Exploring an antibody interface with a DUF1127 protein

The starting design is an antibody Fv, made of heavy (HC) and light (LC) variable domains, and it has no reliably predicted position on its target, a DUF1127 domain-containing protein from Rhodobacterales. All structures and effects here come from computer prediction, and none has been confirmed by experiment.

Target sequence: MAYANITEHLGHGLTARIRTALDAYKAARTQRAEYRRTVDELSNLSDRELTDLGLGRYDIPEVARRHVYGH

Starting design: VH: QVQLQESGPGLVKPSETLSLTCSVSGASISGRNLIWIRQPAGKGLEWIGRFGRFGVIRYNPSLRSRVTMSVDTSKNQFSLKLTSVTAADTAVYYCARNEKEYDSSSGLGYWGQGTLVTVSS VL: DIQMTQSPATLSASVGDRVSITCRASQSIDDYLAWYQQKPGKAPKLLIYKASTLQSGVPSRFSGSGSGSEFTLTISSLQPDDFAIYYCQQSYGGRYTFGQGTKVEIK

Folding the sequences together gives this model.
Amino acid sequence: MAYANITEHLGHGLTARIRTALDAYKAARTQRAEYRRTVDELSNLSDRELTDLGLGRYDIPEVARRHVYGH
Amino acid sequence: QVQLQESGPGLVKPSETLSLTCSVSGASISGRNLIWIRQPAGKGLEWIGRFGRFGVIRYNPSLRSRVTMSVDTSKNQFSLKLTSVTAADTAVYYCARNEKEYDSSSGLGYWGQGTLVTVSS
Amino acid sequence: DIQMTQSPATLSASVGDRVSITCRASQSIDDYLAWYQQKPGKAPKLLIYKASTLQSGVPSRFSGSGSGSEFTLTISSLQPDDFAIYYCQQSYGGRYTFGQGTKVEIK
Repeated sequence: MAYANITEHLGHGLTARIRTALDAYKAARTQRAEYRRTVDELSNLSDRELTDLGLGRYDIPEVARRHVYGH
Repeated sequence: QVQLQESGPGLVKPSETLSLTCSVSGASISGRNLIWIRQPAGKGLEWIGRFGRFGVIRYNPSLRSRVTMSVDTSKNQFSLKLTSVTAADTAVYYCARNEKEYDSSSGLGYWGQGTLVTVSS
Repeated sequence: DIQMTQSPATLSASVGDRVSITCRASQSIDDYLAWYQQKPGKAPKLLIYKASTLQSGVPSRFSGSGSGSEFTLTISSLQPDDFAIYYCQQSYGGRYTFGQGTKVEIK
């Protein structure tokens, strides 16, 4: 009983670490996809529409980065 | 019918943080420019900040260091925080939104009724 | 940092008069200009946007003109309901600046 509990506990700890790493990887993929989506949407705007946002076309990467990653 | 309503404390002590929430009914705040404006008694209108498409926020430069806007789409609300207030921040505070989706040239067609915030010891 | 200057600060006129209010921007703002009417104790009401487009439900005696850096709000025949303060507001580049206001008083 004690050995089986220790072994199961160690296995659960390793499984939890793997699940945590997978969740972090999925979150990063989600942010990268959102970044591309934001760049695509901004790039499809007309010059007038960008001016409505206070942007030029050369601002798009920086704005998309700040929107998705916060920096 | 789209309606905006400001809420929050009407009295704030100097050096503290002014916090207001704009609750919107009758339409989603998603897809709209969301604006805070204030007006001291007997004076003109002063823009505070605008939340726009893709979360792009612009602030009035004179307030930029003290102001934060946030949006909660699940509650259909957006909020204002103004830190380190003084008597000069006493004003009626309005929330507003653009008439057309993310088109800042369309003007501010919807306004709250305004809420007076007094900064006093 | 675009500054908006309105003139006059106060305008006295009689019912039926044609009145005009001028708003000048410190730089070109294309047609990113709106006009508002505000009555005491009330929130501002949008009258004109894109310099010359009449907001739905606003009486046709209100009109806007101009582009670039100089704009005019005109009331073709002043009515008693038009006693108010009028503001211009620019929104070029997603930044908003209001003029200081023009009070329209009925003689």

Numbering runs sequentially along each chain, without an antibody numbering scheme. Binder residues are marked HC or LC, and all others belong to the target. Each variant is built from, and compared with, the best design so far.

1. Is the variant with HC arginine 53 to asparagine in CDR-H2 and HC serine 104 to valine in CDR-H3 predicted to be affinity-enhancing, affinity-reducing or neutral? Neutral. One substitution removes a positive charge and the other trades a hydroxyl for a small hydrophobic branch, but the model still cannot place the antibody with confidence. The starting design stays.

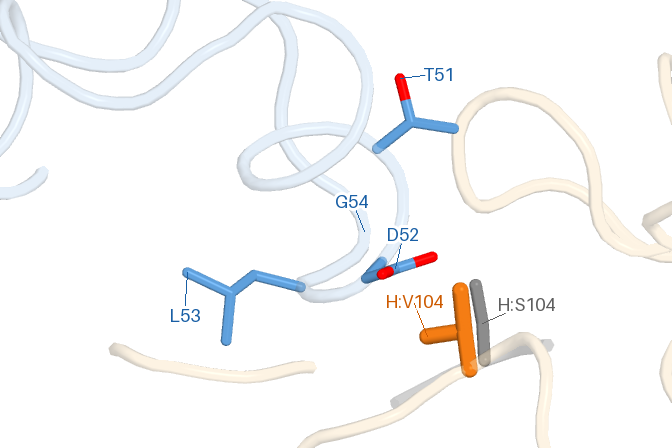
HC serine 104 to valine near target Thr51, Asp52, Leu53 and Gly54, with the old binder laid onto the new pose; in the close-ups, old side chains are gray, new ones orange and target residues blue. Each close-up shows one of several predicted models, with close polar atoms joined by dashes; the discussion ignores those that don't recur across predictions.

2. Does combining LC tyrosine 32 to aspartate in CDR-L1 with LC glycine 94 to lysine in CDR-L3 give a stronger predicted binder? No, a weaker one. Charges replace an aromatic ring and a flexible glycine. Neither design has a dependable pose, so contacts cannot explain the drop, and the pair is discarded.

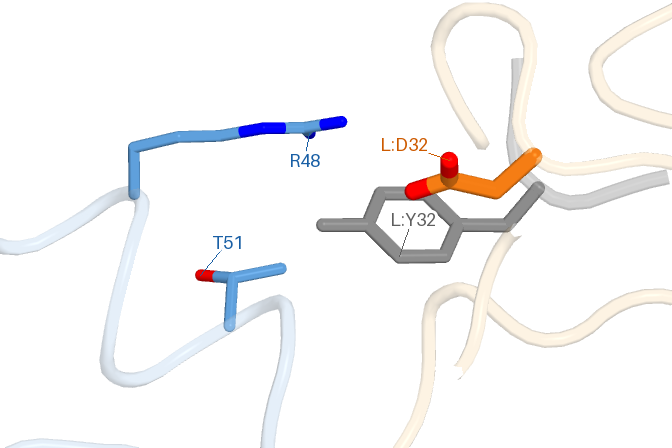
LC tyrosine 32 to aspartate near target Arg48 and Thr51, with the old binder laid onto the new pose.

3. Do LC tyrosine 32 to arginine and LC glycine 94 to glutamate make the binder stick better in the model? No, they make predicted binding worse. The pose remains uncertain. Both arrangements of opposite charges have now lost ground, which suggests that the sign of the charges is not the main problem. Neither substitution is kept.

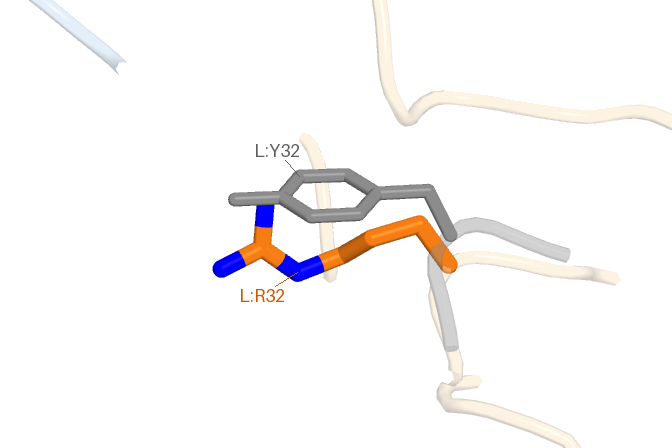
LC tyrosine 32 to arginine, with the old binder laid onto the new pose and no target residue close enough to draw.

4. How do HC arginine 58 to glycine in CDR-H2 and LC tyrosine 32 to glycine affect affinity? Predicted affinity decreases. Two large side chains disappear, and there is again no trustworthy interface to inspect. Every weaker variant so far removes the LC Tyr32 ring, a hint that it matters, though always alongside another change. The starting design remains the best so far.

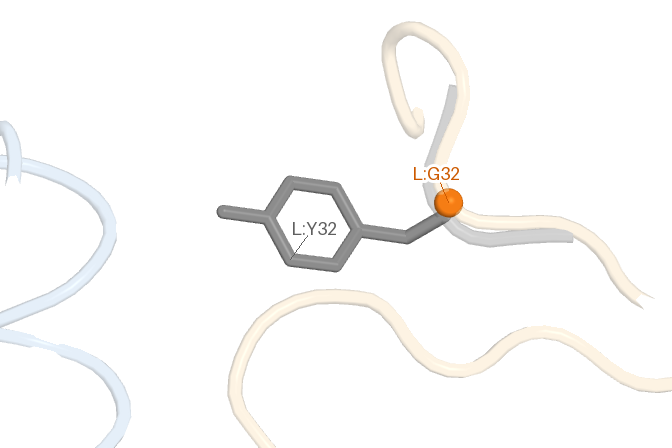
LC tyrosine 32 to glycine, with the old binder laid onto the new pose and no target residue near enough to show.

5. Which bin suits HC phenylalanine 54 to tyrosine with HC glycine 55 to aspartate, both in CDR-H2: stronger binder, weaker binder or no change? Stronger binder, by prediction. A well-defined pose emerges where there was none. HC Tyr54 rests against the target's helical residues Thr38, Leu42, Val63 and His67, and its hydroxyl forms a hydrogen bond with Glu41. HC Asp55 only grazes His67. Tyrosine plausibly suits this patch because it offers both a ring for packing and a donor for the nearby carboxylate, although the pair shares the credit. Both substitutions carry forward.

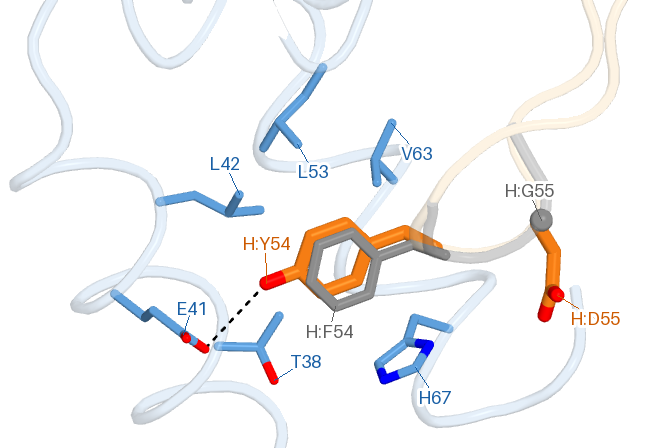
HC phenylalanine 54 to tyrosine and HC glycine 55 to aspartate among target Thr38, Glu41, Leu42, Leu53, Val63 and His67, with the old binder laid onto the new pose.

6. Would you class HC arginine 53 to lysine with HC serine 105 to leucine in CDR-H3 as raising, lowering or preserving affinity? Preserving it, in the prediction. HC Lys53 leans on target Leu53 as the arginine did, and HC Leu105, like the serine, makes only marginal contact with Arg48 and Asp52. A hydrogen bond from LC Tyr32 to Arg48 disappears without evident cost. The best design so far is unchanged.

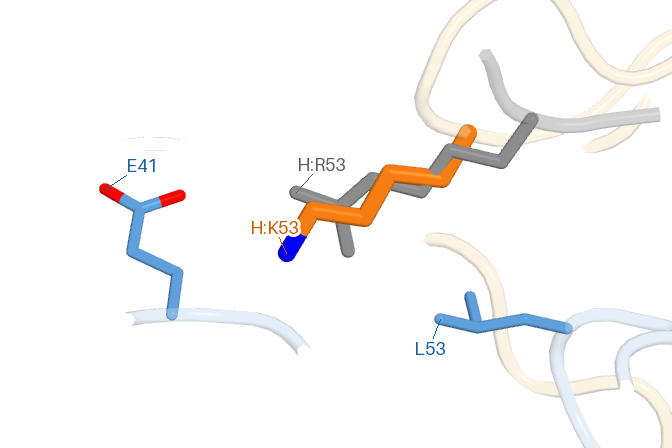
HC arginine 53 to lysine beside target Glu41 and Leu53.

7. Is the variant with HC tyrosine 102 to glycine in CDR-H3 and LC tyrosine 32 to phenylalanine a stronger binder in the model? Yes, it is predicted to be stronger. LC Phe32 gives up the tyrosine's hydrogen bonds to Arg48 and Asp52 but still lies against Arg48, Thr51 and Asp52. HC position 102 only brushes Asp52 and Leu53, before and after. Meanwhile, the backbone of HC Ser105 gains a hydrogen bond to Asp52. Removing the hydroxyl may free Asp52 for that bond, or the glycine may let the loop settle differently. Both substitutions are kept.

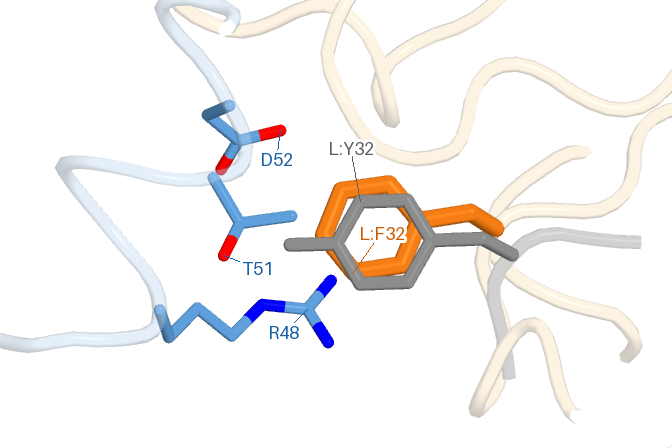
LC tyrosine 32 to phenylalanine against target Arg48, Thr51 and Asp52.

8. Would you expect HC arginine 58 to lysine and HC serine 104 to glycine to improve the binder's grip? Yes, predicted binding improves. HC Lys58 preserves the arginine's hydrogen bond to the backbone of Gly54, in a target loop, and now also nestles against that residue. HC Gly104 sheds the serine's packing and side-chain hydrogen bonds with Asp52, keeping its own backbone bond to it. Elsewhere, LC Gly93 gains a backbone-to-backbone hydrogen bond with Thr51. The slimmer residues may allow a closer fit, and both carry forward.

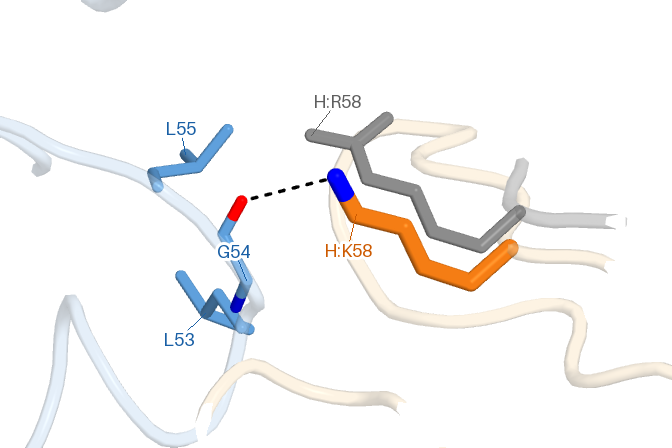
HC arginine 58 to lysine beside target Leu53, Gly54 and Leu55.

9. What happens to affinity with HC tyrosine 54 to glycine and HC aspartate 103 to asparagine in CDR-H3? Predicted affinity decreases sharply. The model loses its settled pose. HC Asp103 sat near the like-charged Asp52, so neutralizing it looks reasonable. Glycine, however, cannot replace the packing of HC Tyr54 against Thr38, Leu42, Leu53 and His67, or its bond to Glu41. That loss is the likelier cause, though the effects are not separated. The variant is dropped.

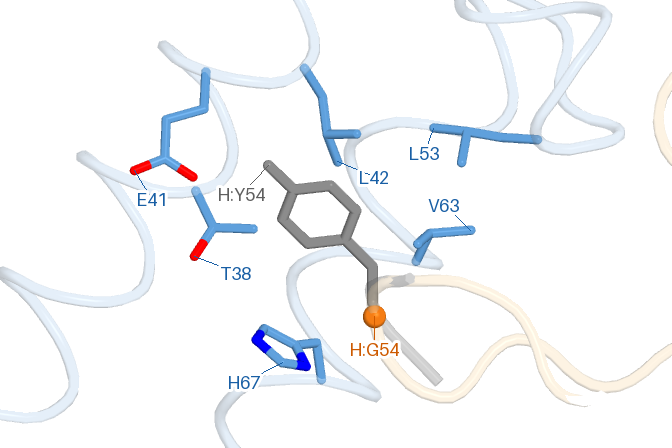
HC tyrosine 54 to glycine near target Thr38, Glu41, Leu42, Leu53, Val63 and His67, with the variant laid onto the earlier design's pose.

10. Where does HC tyrosine 54 to phenylalanine with LC phenylalanine 32 to tyrosine belong: stronger, weaker or unchanged? With the weaker predicted binders. HC Phe54 covers much the same patch but cannot hydrogen-bond to Glu41. LC Tyr32 regains a bond to Asp52 and loses its packing against Thr51, while the backbone bond from HC Ser105 to Asp52 vanishes. A hydroxyl thus seems useful on the HC ring and possibly a competitor on the LC ring. Neither reversal is kept.

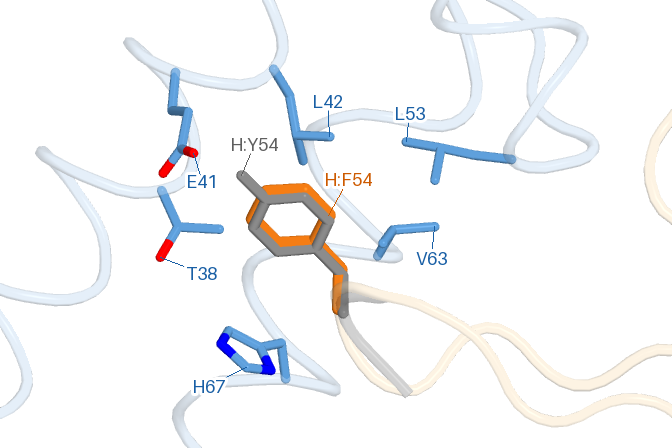
HC tyrosine 54 to phenylalanine among target Thr38, Glu41, Leu42, Leu53, Val63 and His67.

11. Is HC glycine 102 to arginine with LC glycine 94 to arginine affinity-enhancing, affinity-reducing or neutral in the model? Strongly affinity-reducing, the prediction says. Both glycines lay at the fringe of Asp52, with LC Gly94 also skimming Thr51 and Gly54. Arginine might seem a natural partner for that aspartate, yet the pose becomes unreliable. The long side chains may crowd the site, or the loops may need glycine's flexibility. Both glycines stay.

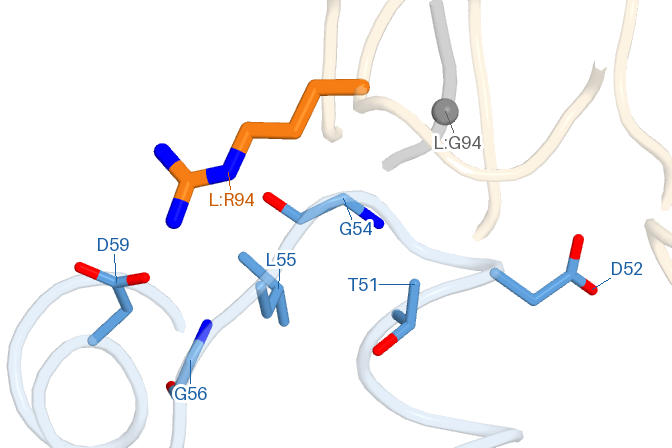
LC glycine 94 to arginine near target Thr51, Asp52, Gly54, Leu55, Gly56 and Asp59, with the variant laid onto the earlier design's pose.

12. Do HC tyrosine 54 to phenylalanine and HC lysine 58 to threonine yield a stronger binder? No, a far weaker one is predicted. The antibody can no longer be placed with confidence. Phenylalanine lacks the hydroxyl that bonded to Glu41, and threonine is probably too short to reach target Gly54 as the lysine did. HC Phe54 held a pose in variant 10, so losing both contacts together may be what unsettles this one. It is set aside.

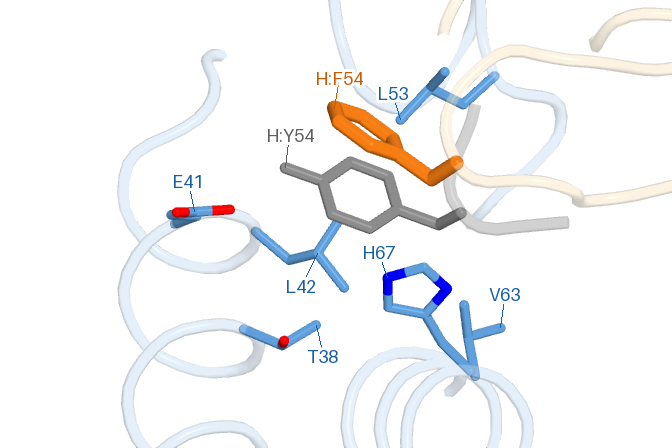
HC tyrosine 54 to phenylalanine near target Thr38, Glu41, Leu42, Leu53, Val63 and His67, with the variant laid onto the earlier design's pose.

13. In your view, do HC lysine 58 to methionine and LC phenylalanine 32 to methionine help the binder stick? No, they make predicted binding much worse. HC Met58 has roughly lysine's length but no amino group to donate to the Gly54 backbone, and it makes no lasting target contact. LC Met32 still meets Arg48 and Thr51 but loses Asp52, and the HC Ser105 backbone bond to Asp52 goes too. A flexible hydrophobic chain appears to be a poor stand-in at one or both sites, and neither is kept.

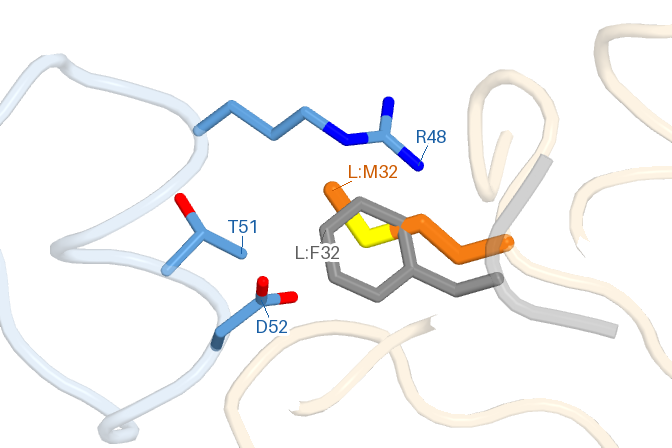
LC phenylalanine 32 to methionine beside target Arg48, Thr51 and Asp52.

14. What effect do HC glycine 52 to alanine in CDR-H2 and HC asparagine 98 to aspartate in CDR-H3 have on affinity? Predicted affinity increases. Neither original residue contacted the target consistently, and HC Asp98 does not either. HC Ala52 makes a faint contact with target Leu53, while HC Arg53 and HC Tyr54 stop packing against it. These contacts do not explain the gain, which might come from subtle changes in loop shape. Both substitutions carry forward.

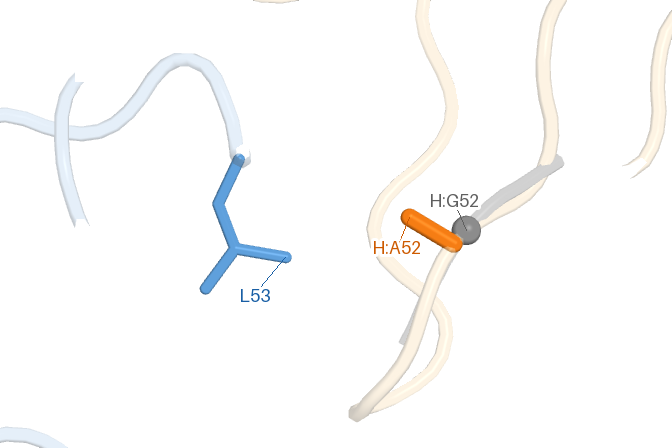
HC glycine 52 to alanine near target Leu53.

15. Would you sort HC arginine 53 to glycine with HC tyrosine 54 to phenylalanine under stronger, weaker or no change? Much weaker, by prediction. The pose shifts. HC Phe54 leaves Thr38, Glu41, Leu42 and His67 for Leu55 and Val63. HC Gly53 forms a backbone-to-backbone bond with Leu53, which the arginine only grazed, HC Ala52 settles against target Gly54, and HC Lys58 gains packing and a salt bridge with Asp59. However, HC Arg50 loses its hydrogen bonds to the Asp52 and Leu53 backbone, and HC Asp55 loses its bond to His67. The new contacts apparently do not make up for the old, and the variant is discarded.

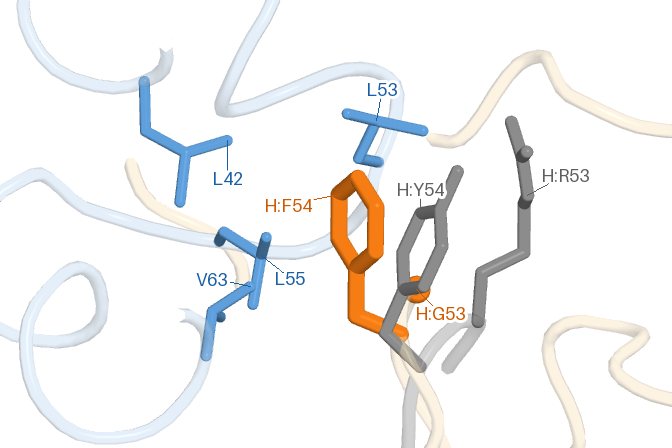
HC tyrosine 54 to phenylalanine and HC arginine 53 to glycine near target Leu42, Leu53, Leu55 and Val63, with the old binder laid onto the new pose.

The best design overall is variant 14, which has a confidently modelled interface and is predicted to bind far better than the start. It carries HC Ala52, HC Tyr54, HC Asp55, HC Lys58, HC Asp98, HC Gly102, HC Gly104 and LC Phe32.

Final design: VH: QVQLQESGPGLVKPSETLSLTCSVSGASISGRNLIWIRQPAGKGLEWIGRFARYDVIKYNPSLRSRVTMSVDTSKNQFSLKLTSVTAADTAVYYCARDEKEGDGSSGLGYWGQGTLVTVSS VL: DIQMTQSPATLSASVGDRVSITCRASQSIDDFLAWYQQKPGKAPKLLIYKASTLQSGVPSRFSGSGSGSEFTLTISSLQPDDFAIYYCQQSYGGRYTFGQGTKVEIK

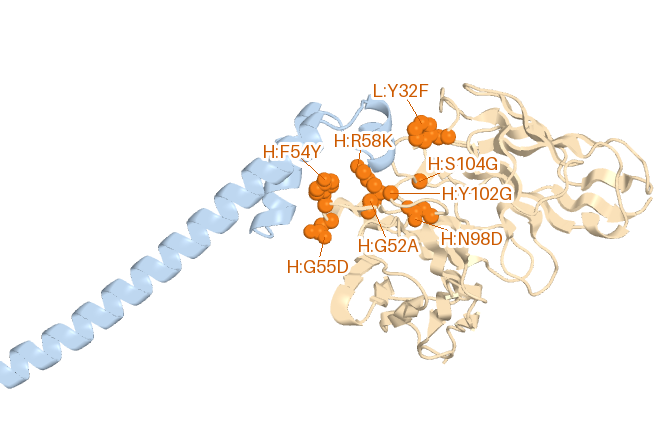
The whole final complex, with the target pale blue, the binder pale orange and side chains that differ from the start shown as orange spheres.

What does this target want from a binder? Substitutions were tested in pairs, so individual roles are inferred. At the helical patch of Thr38, Leu42 and His67, the predictions favor a ring that can also hydrogen-bond to Glu41, supplied by HC Tyr54, with HC Asp55 bonding to His67. Along Asp52 to Gly54, they favor long donors that reach the target's backbone, HC Arg50 and HC Lys58, with HC Val56 against Leu55.

Around Arg48, Thr51 and Asp52, they favor a plain aromatic ring at LC position 32 and small residues that leave backbone groups accessible. HC Gly104 and HC Ser105 bond to Asp52, and LC Gly93 bonds to Thr51, which LC Tyr92 also rests against. Arg48 is held by a salt bridge from LC Asp31 and a hydrogen bond from HC Ser105. Like charges remain between HC Asp103 and Asp52 and between LC Lys50 and Arg48, and no variant shows whether relieving them alone would help.

The predictions argue against removing the ring or hydroxyl of HC Tyr54, putting a short or nonpolar residue at HC position 58, giving up the ring at LC position 32, and placing bulky charged residues at HC position 102 and LC position 94.